This site on a DUF2190 family protein from Actinomycetes asks a binder to handle several kinds of chemistry at once: a strand with backbone groups available for hydrogen bonding, a helix bearing large hydrophobic side chains, and charges of both signs nearby. Every structure and binding effect described here is computed, not measured.

Target sequence: MSVIIQGEQFRSLLFGRGPISKATGTLAATTVPLFTVAGGRVAITSLVGVVTTSITVANSYKLQINPTAGDTSDLVAATDIGTTDTTAGTVLGFDGAPASSIVKGAGGLARPLFLPVGQIEHVSAGTDGAITWYLTYVPYDDGATVAAA

Starting minibinder, 93 residues: SNPNIVYLLSPRLATLFFRGFLALVAREGNDYFSARDLREARRIVREAERTGEPLRISTRFLRKIVKWLLVRADRPPFQEFMRQARAQLDAEQ

The predicted pose of the binder on its target:
């Protein structure tokens, strides 16, 4: 017995599920979970931030993976996104390969991020502005998911 | 597992995807796909060309291909292959 799956489901299989989004609210000088990886490993196929409230205070800002098992590690190095104002509507992406910094206005993942079960987090040093992050992913292990934290 | 789930792909997409796949395997070397896998891919291309009808393709086979592609997604030939597949999907809605 066969179940026929339409082209949209094929697109999801090939290019990823989502987008899944997480709004930060007003940034605070702390570490905040943005997304939870559960059930197994995933490949993040796109990851983009959109500034929703202008960031006008110096902010050494990064993303990191805090796995359930193992050490927390950086997904992108801390980048100042606020000394020169980042206005609402600005797209935040990543510098080339390897991803070494956050860039404004363009960019995206140069390659999939293979992540274990755990949390994708931001670390913010600043206290103003807001970002909404969007990602798409393909489960690498069967049953793996990503959800907003 | 769920071996009974199949995809229905247009002849154009099936041909583009599976010819491209076979070309990538030949170019990059094959330590992952069985001879049966490769025969299946070649059969899909032939049937798409011969009949011009949408094709049923198993989810398990596509997932195996996708896993292989994911670990190579940063290589230019794989990026171009994926770009062409996306463009064809977009054209078909």
């Amino acid at each position: 017995m066969s179940v026929i799956i339409q082209g949209e489901q094929f697109r999801s299989l090939l290019f990823g599920r989502g987008p899944i989004s997480k709004a930060t609210g007003t940034l605070a000088a702390t570490t905040v979970p943005l997304f939870t990886v559960a059930g197994g490993r995933v490949a993040i196929t796109s990851l983009v931030g959109v500034v929703t409230t202008s960031i006008t205070v110096a902010n050494s800002y990064k993303l990191q993976i805090n796995p359930t098992a193992g050490d927390t590690s950086d997904l992108v190095a801390a980048t100042d996104i606020g000394t020169t104002d980042t206005t609402a509507g600005t797209v935040l992406g990543f510098d080339g390969a390897p991803a070494s910094s956050i860039v404004k206005g363009a960019g995206g993942l140069a390659r999939p991020l293979f992540l274990p079960v755990g949390q994708i987090e931001h670390v913010s040093a600043g206290t103003d502005g807001a970002i909404t992050w969007y990602l798409t992913y393909v489960p690498y292990d069967d049953g793996a998911t990503v959800a907003a934290a | 597992s769920n071996p009974n789930i199949v995809y229905l792909l247009s002849p154009r997409l099936a041909t583009l995807f599976f010819r491209g796949f076979l070309a990538l395997v030949a170019r990059e070397g094959n330590d992952y796909f069985s001879a049966r896998d490769l025969r299946e891919a070649r059969r899909i291309v032939r049937e798409a060309e011969r009949t011009g009808e949408p094709l049923r393709i198993s989810t398990r086979f596509l997932r195996k291909i996708v896993k292989w592609l994911l670990v190579r997604a940063d290589r230019p030939p794989f990026q171009e292959f994926m770009r062409q597949a996306r463009a064809q999907l977009d054209a078909e809605q």

The binder's first strand pairs with target V3 and I5, while its helices gather around target F10, L13, L14 and F15. Each candidate mutates the parent, meaning the best binder so far, and only favorable candidates are carried forward.

## Candidate 1: position 63

R63M is computed to be unfavorable. In the parent, this helix 3 arginine forms a salt bridge with target D142. Methionine cannot, which probably matters, although the candidate has no reliable pose to inspect.

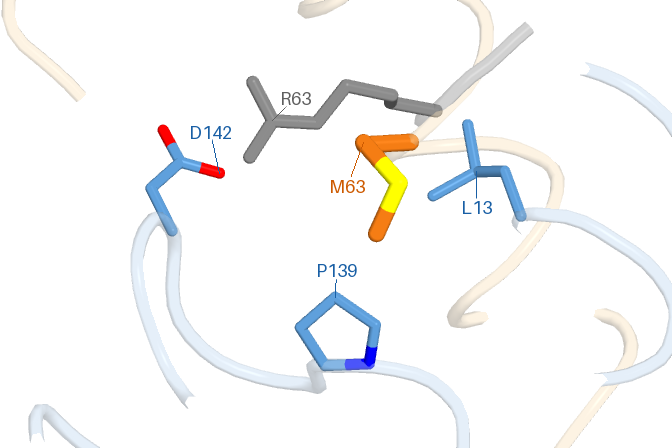
R63M near target L13, P139 and D142, with the old side chain gray, the new one orange and target residues blue. In every panel, a dashed line is a polar contact in that particular model; the text follows the consensus of the predictions, so the two can differ.

## Candidate 2: three leucines

With L9I, L13E and L69K, the modelled interaction gets weaker. Binder L9 and L13 normally lie against target F10, while binder L69 has no steady partner. The new pose is uncertain. A carboxylate beside that aromatic ring could be costly, but the mutations cannot be separated.

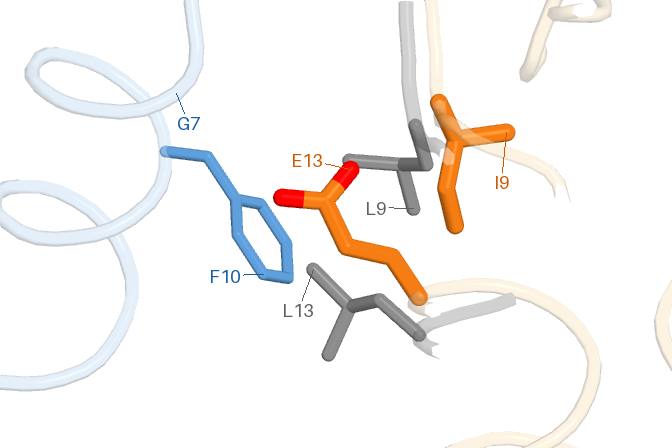
L13E and L9I laid onto the parent's pose, near target G7 and F10.

## Candidate 3: positions 5, 9 and 62

Together, I5A, L9F and L62M are computed to be strongly unfavorable. In the parent, binder I5 meets target I5, binder L9 meets target F10, and binder L62 spans target F10 and L13. The replacements are all nonpolar, so I suspect shape, though no dependable pose emerges.

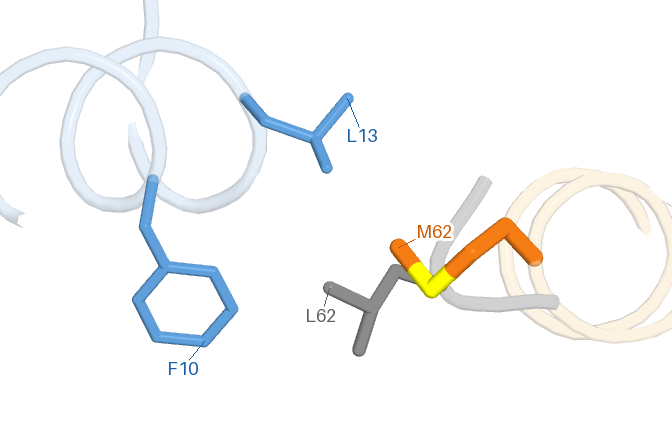
L62M superimposed on the parent's pose, beside target F10 and L13.

## Candidate 4: positions 6, 71 and 73

The modelled interaction weakens with V6Y, V71I and A73V. Binder V6 sits in the paired strand against target S2 and I4, while binder V71 and A73 touch target F114 and P112, respectively. Each mutation adds bulk, so crowding is plausible, but the candidate cannot be placed with confidence.

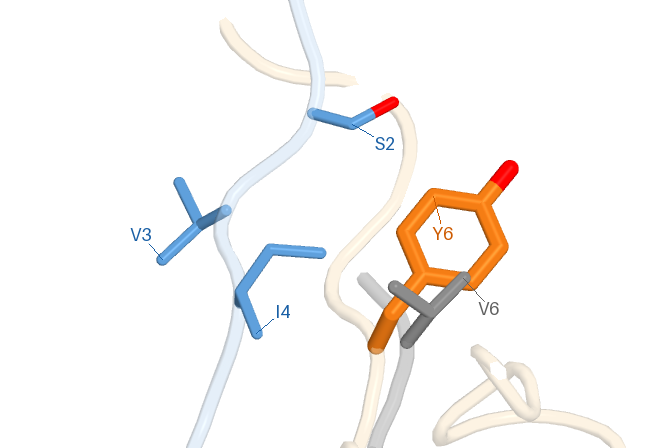
V6Y alongside target S2, V3 and I4.

## Candidate 5: positions 5, 63 and 89

I5E, R63M and L89I make the modelled interaction much stronger, and this candidate becomes the parent. Binder E5 keeps the contact with target I5 and adds target V3, while binder L8 gains a backbone hydrogen bond to target G7. Binder M63 trades the salt bridge for contact with target L13. In helix 4, I89 still touches target F10 and R11, but loses target F15 and the backbone hydrogen bond to R11. Longer strand pairing may explain the gain, though no single mutation can take the credit.

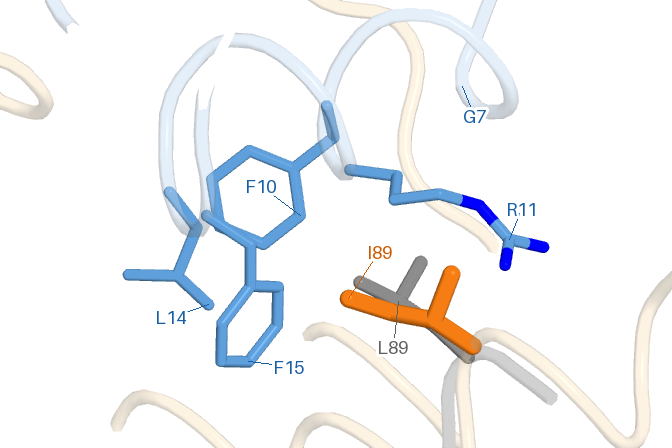
L89I among target F10, R11, L14 and F15.

## Candidate 6: positions 7, 8 and 89

Combining Y7V, L8N and I89L is computed to be unfavorable. Binder Y7 reaches from the strand across target I5, Q9, F10 and L13, and valine keeps only F10. Binder N8 merely grazes target I4 and loses the backbone pairing with target I5 and G7. These losses seem to outweigh binder L89 regaining target F15.

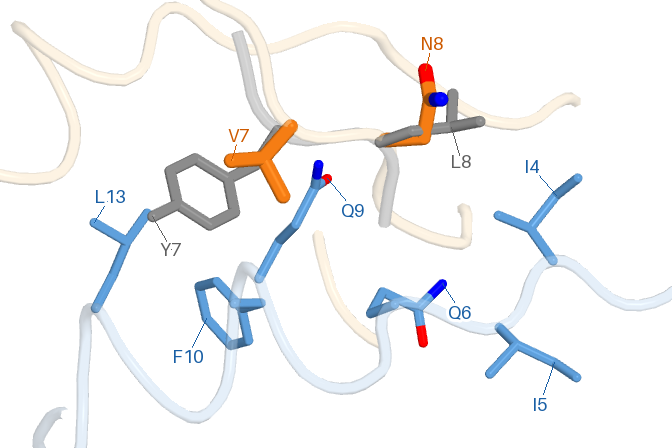
Y7V and L8N with target I4, I5, Q9, F10 and L13.

## Candidate 7: position 69

L69A makes the modelled interaction much weaker. This helix 3 leucine has no steady target contact and the new pose is unreliable, so contacts do not explain the result. It may support the binder's own fold.

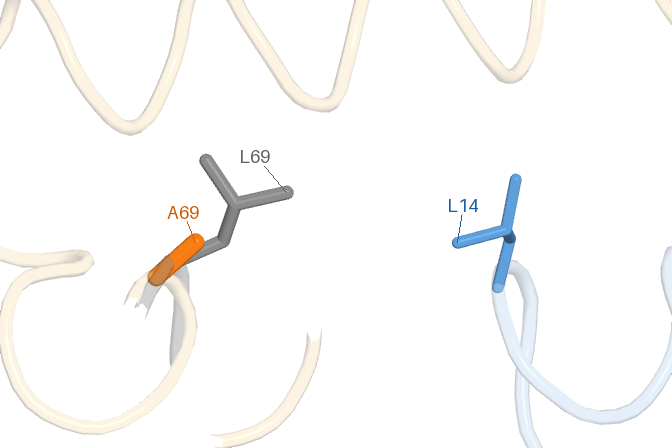
L69A near target L14.

## Candidate 8: positions 1, 17 and 67

S1K, F17Y and K67I are computed to be highly unfavorable. The parent's S1 hydrogen-bonds through its backbone to target D142, its F17 rests on target F10 and L14, and its K67 lies along target Y140, bonding to that backbone. Isoleucine's side chain cannot make this bond, and tyrosine brings a hydroxyl to a greasy patch. Without a trustworthy pose, both remain suspects.

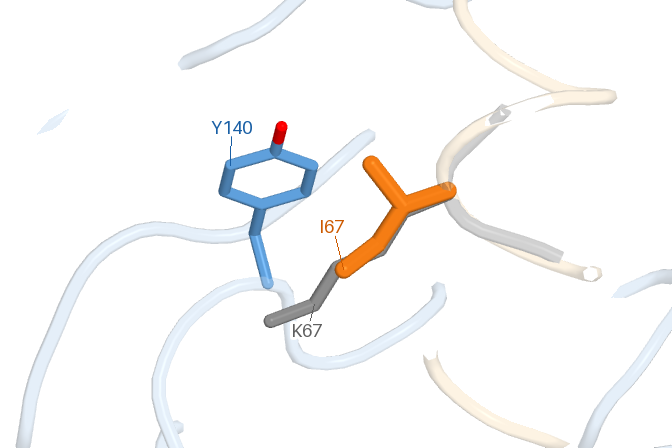
K67I laid onto the parent's pose beside target Y140.

## Candidate 9: positions 7, 15 and 89

Y7V, T15I and I89L weaken the modelled interaction. Binder V7 again retains only target F10, binder L89 recovers target F15, and binder position 15 has no steady contact either way. Although unmutated, binder L8 loses its bond to target G7. The resemblance to candidate 6 suggests the tyrosine matters, but I89L accompanies its removal both times.

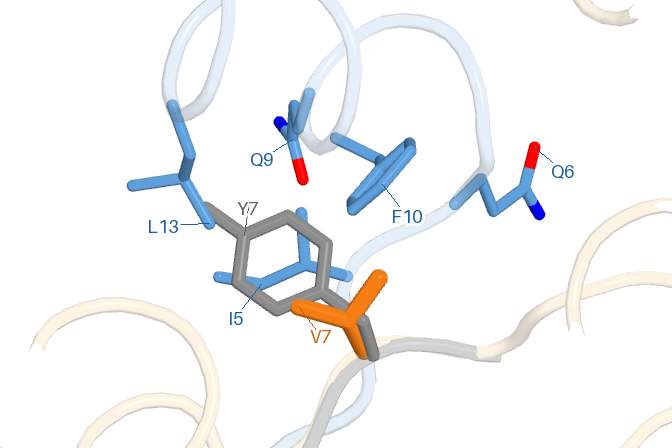
Y7V with target I5, Q9, F10 and L13.

## Candidate 10: position 85

A85D is computed to be very unfavorable. The helix 4 alanine only brushes target L14. Aspartate gives no convincing pose, perhaps because its charge would have to shed water beside a hydrophobic surface.

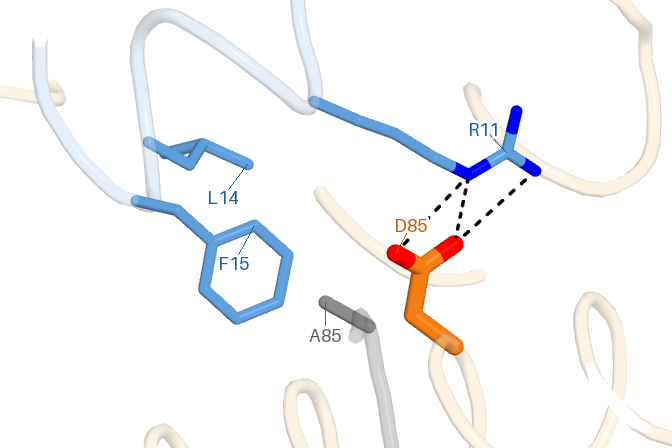
A85D near target R11, L14 and F15.

## Candidate 11: position 70

With L70F, the modelled interaction gets far weaker. The helix 3 leucine fits against target V138. A larger, rigid ring may not fit that space, though the candidate's placement is too uncertain to show a clash.

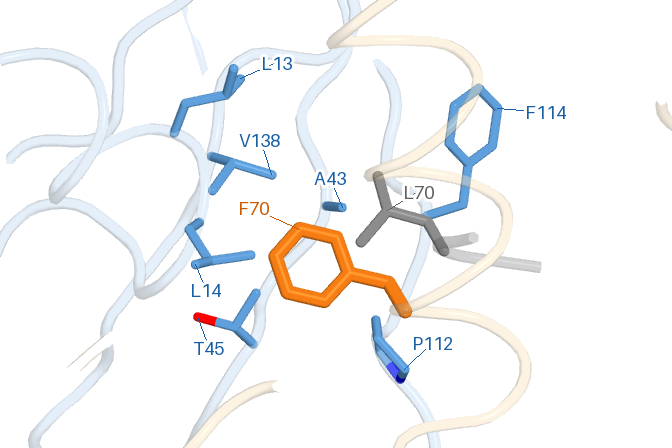
L70F amid target A43, P112, F114 and V138.

## Candidate 12: position 82

M82V is computed to be unfavorable. Methionine extends from helix 4 to target L14 and F15, whereas valine reaches only F15, probably because it is shorter. Elsewhere, binder L8, L13 and D74 lose touch with target I4, F10 and R111, respectively.

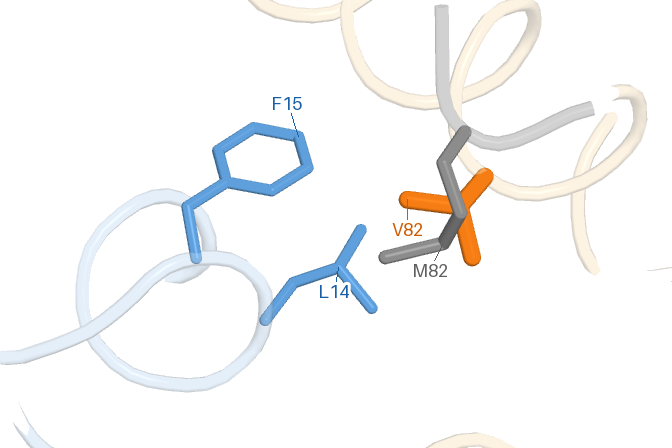
M82V beside target L14 and F15.

## Candidate 13: position 5

The modelled interaction weakens sharply with E5A, and the pose becomes uncertain. The parent's glutamate lies across target V3 and I5. Since the original isoleucine also reaches target I5, alanine may simply offer too little side chain to cover the target strand.

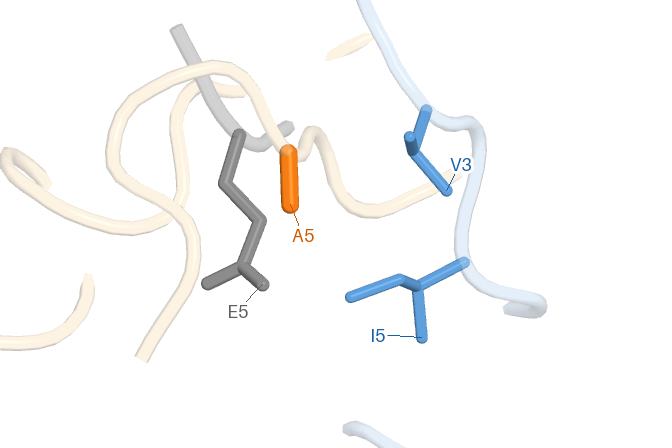
E5A opposite target V3 and I5.

## Candidate 14: position 74

D74N is computed to be unfavorable. The loop aspartate rests against target R111, while asparagine makes no lasting contact, and binder L8 also slips away from target I4. The two side chains are similar in size, so lost charge attraction is the likely cause.

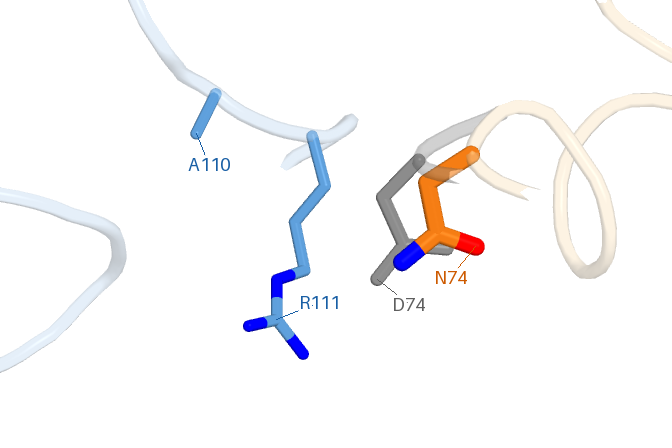
D74N near target A110 and R111.

## Candidate 15: position 85 again

A85I strengthens the modelled interaction and is carried forward. Isoleucine settles against target L14, which alanine hardly reaches, although binder L8, L13 and V66 lose contact with target I4, F10 and L13, respectively. Taken with A85D, this suggests room for nonpolar bulk but little tolerance for a carboxylate.

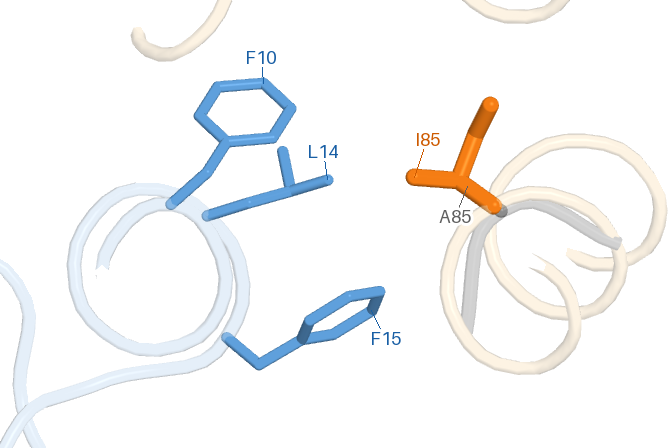
A85I with target F10, L14 and F15.

## Candidate 16: positions 7, 9 and 74

Y7F, L9K and D74Y are computed to be strongly unfavorable. They remove the hydroxyl from a broadly engaged tyrosine, put a charge beside target F10, and eliminate the aspartate that forms a salt bridge with target R111 in this parent. Any of these could contribute, and no reliable pose is available to distinguish them.

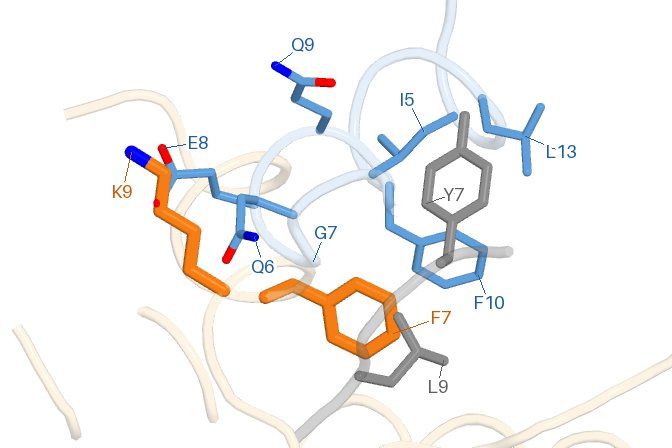
Y7F and L9K overlaid on the parent's pose, near target I5, Q9, F10 and L13.

## Candidate 17: position 63 again

M63R is computed to be favorable and is kept. Arginine preserves methionine's contact with target L13, restores the salt bridge to target D142, and hydrogen-bonds to the backbone of target P139 and Y140. Binder L13 also regains target F10, and binder Q93 meets target E8. In agreement with candidate 1, a long aliphatic stem with a positive tip appears to suit this mixed surface.

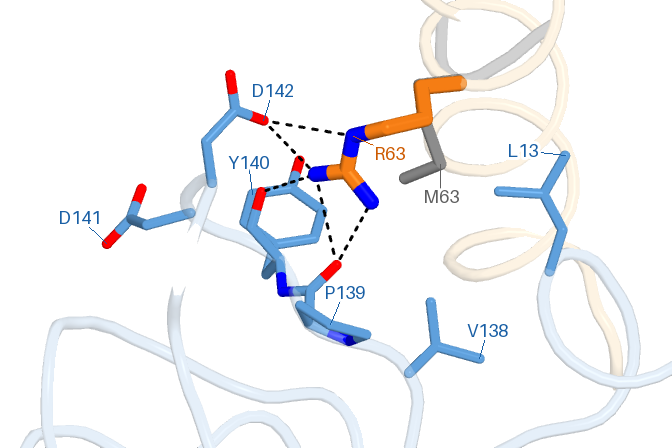
M63R with target L13, P139, Y140 and D142.

## What the target asks of a binder

Candidate 17 is the best overall. It differs from the start by I5E, A85I and L89I, and its modelled interaction is much stronger, with a confidently predicted interface.

Final sequence: SNPNEVYLLSPRLATLFFRGFLALVAREGNDYFSARDLREARRIVREAERTGEPLRISTRFLRKIVKWLLVRADRPPFQEFMRQIRAQIDAEQ

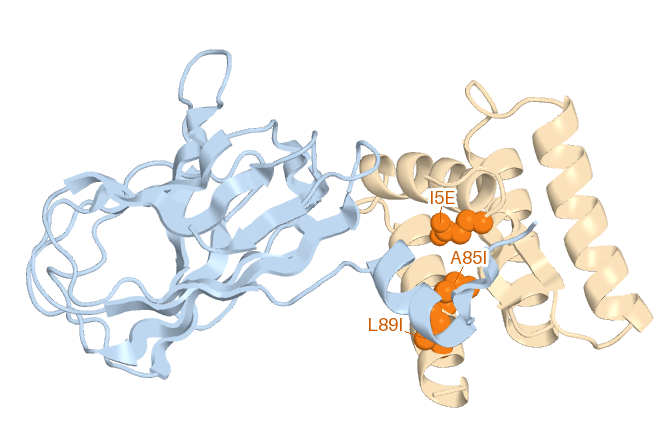
The final complex, with the target pale blue, the binder pale orange and side chains that differ from the start as orange spheres.

The predictions favor a binder whose residues 4, 6 and 8 pair with the backbone of target V3, I5 and G7, with a long side chain such as glutamate at binder position 5 and probably tyrosine at 7. Around the target helix they favor nonpolar coverage from binder L9, L13, F17, L62 and V66, a far-reaching M82 and a bulky I85. Binder I89 belongs to this surface, though its contribution is never isolated. At the edges, the preferred charges are complementary: binder R63 toward target D142, and binder D74 toward target R111.

The predictions argue against shortening binder positions 5, 69 or 82, enlarging 70 to phenylalanine, neutralizing 63 or 74, and placing an acid at 85. Charges at binder positions 9 and 13 also look unpromising, although that evidence comes only from combined mutations.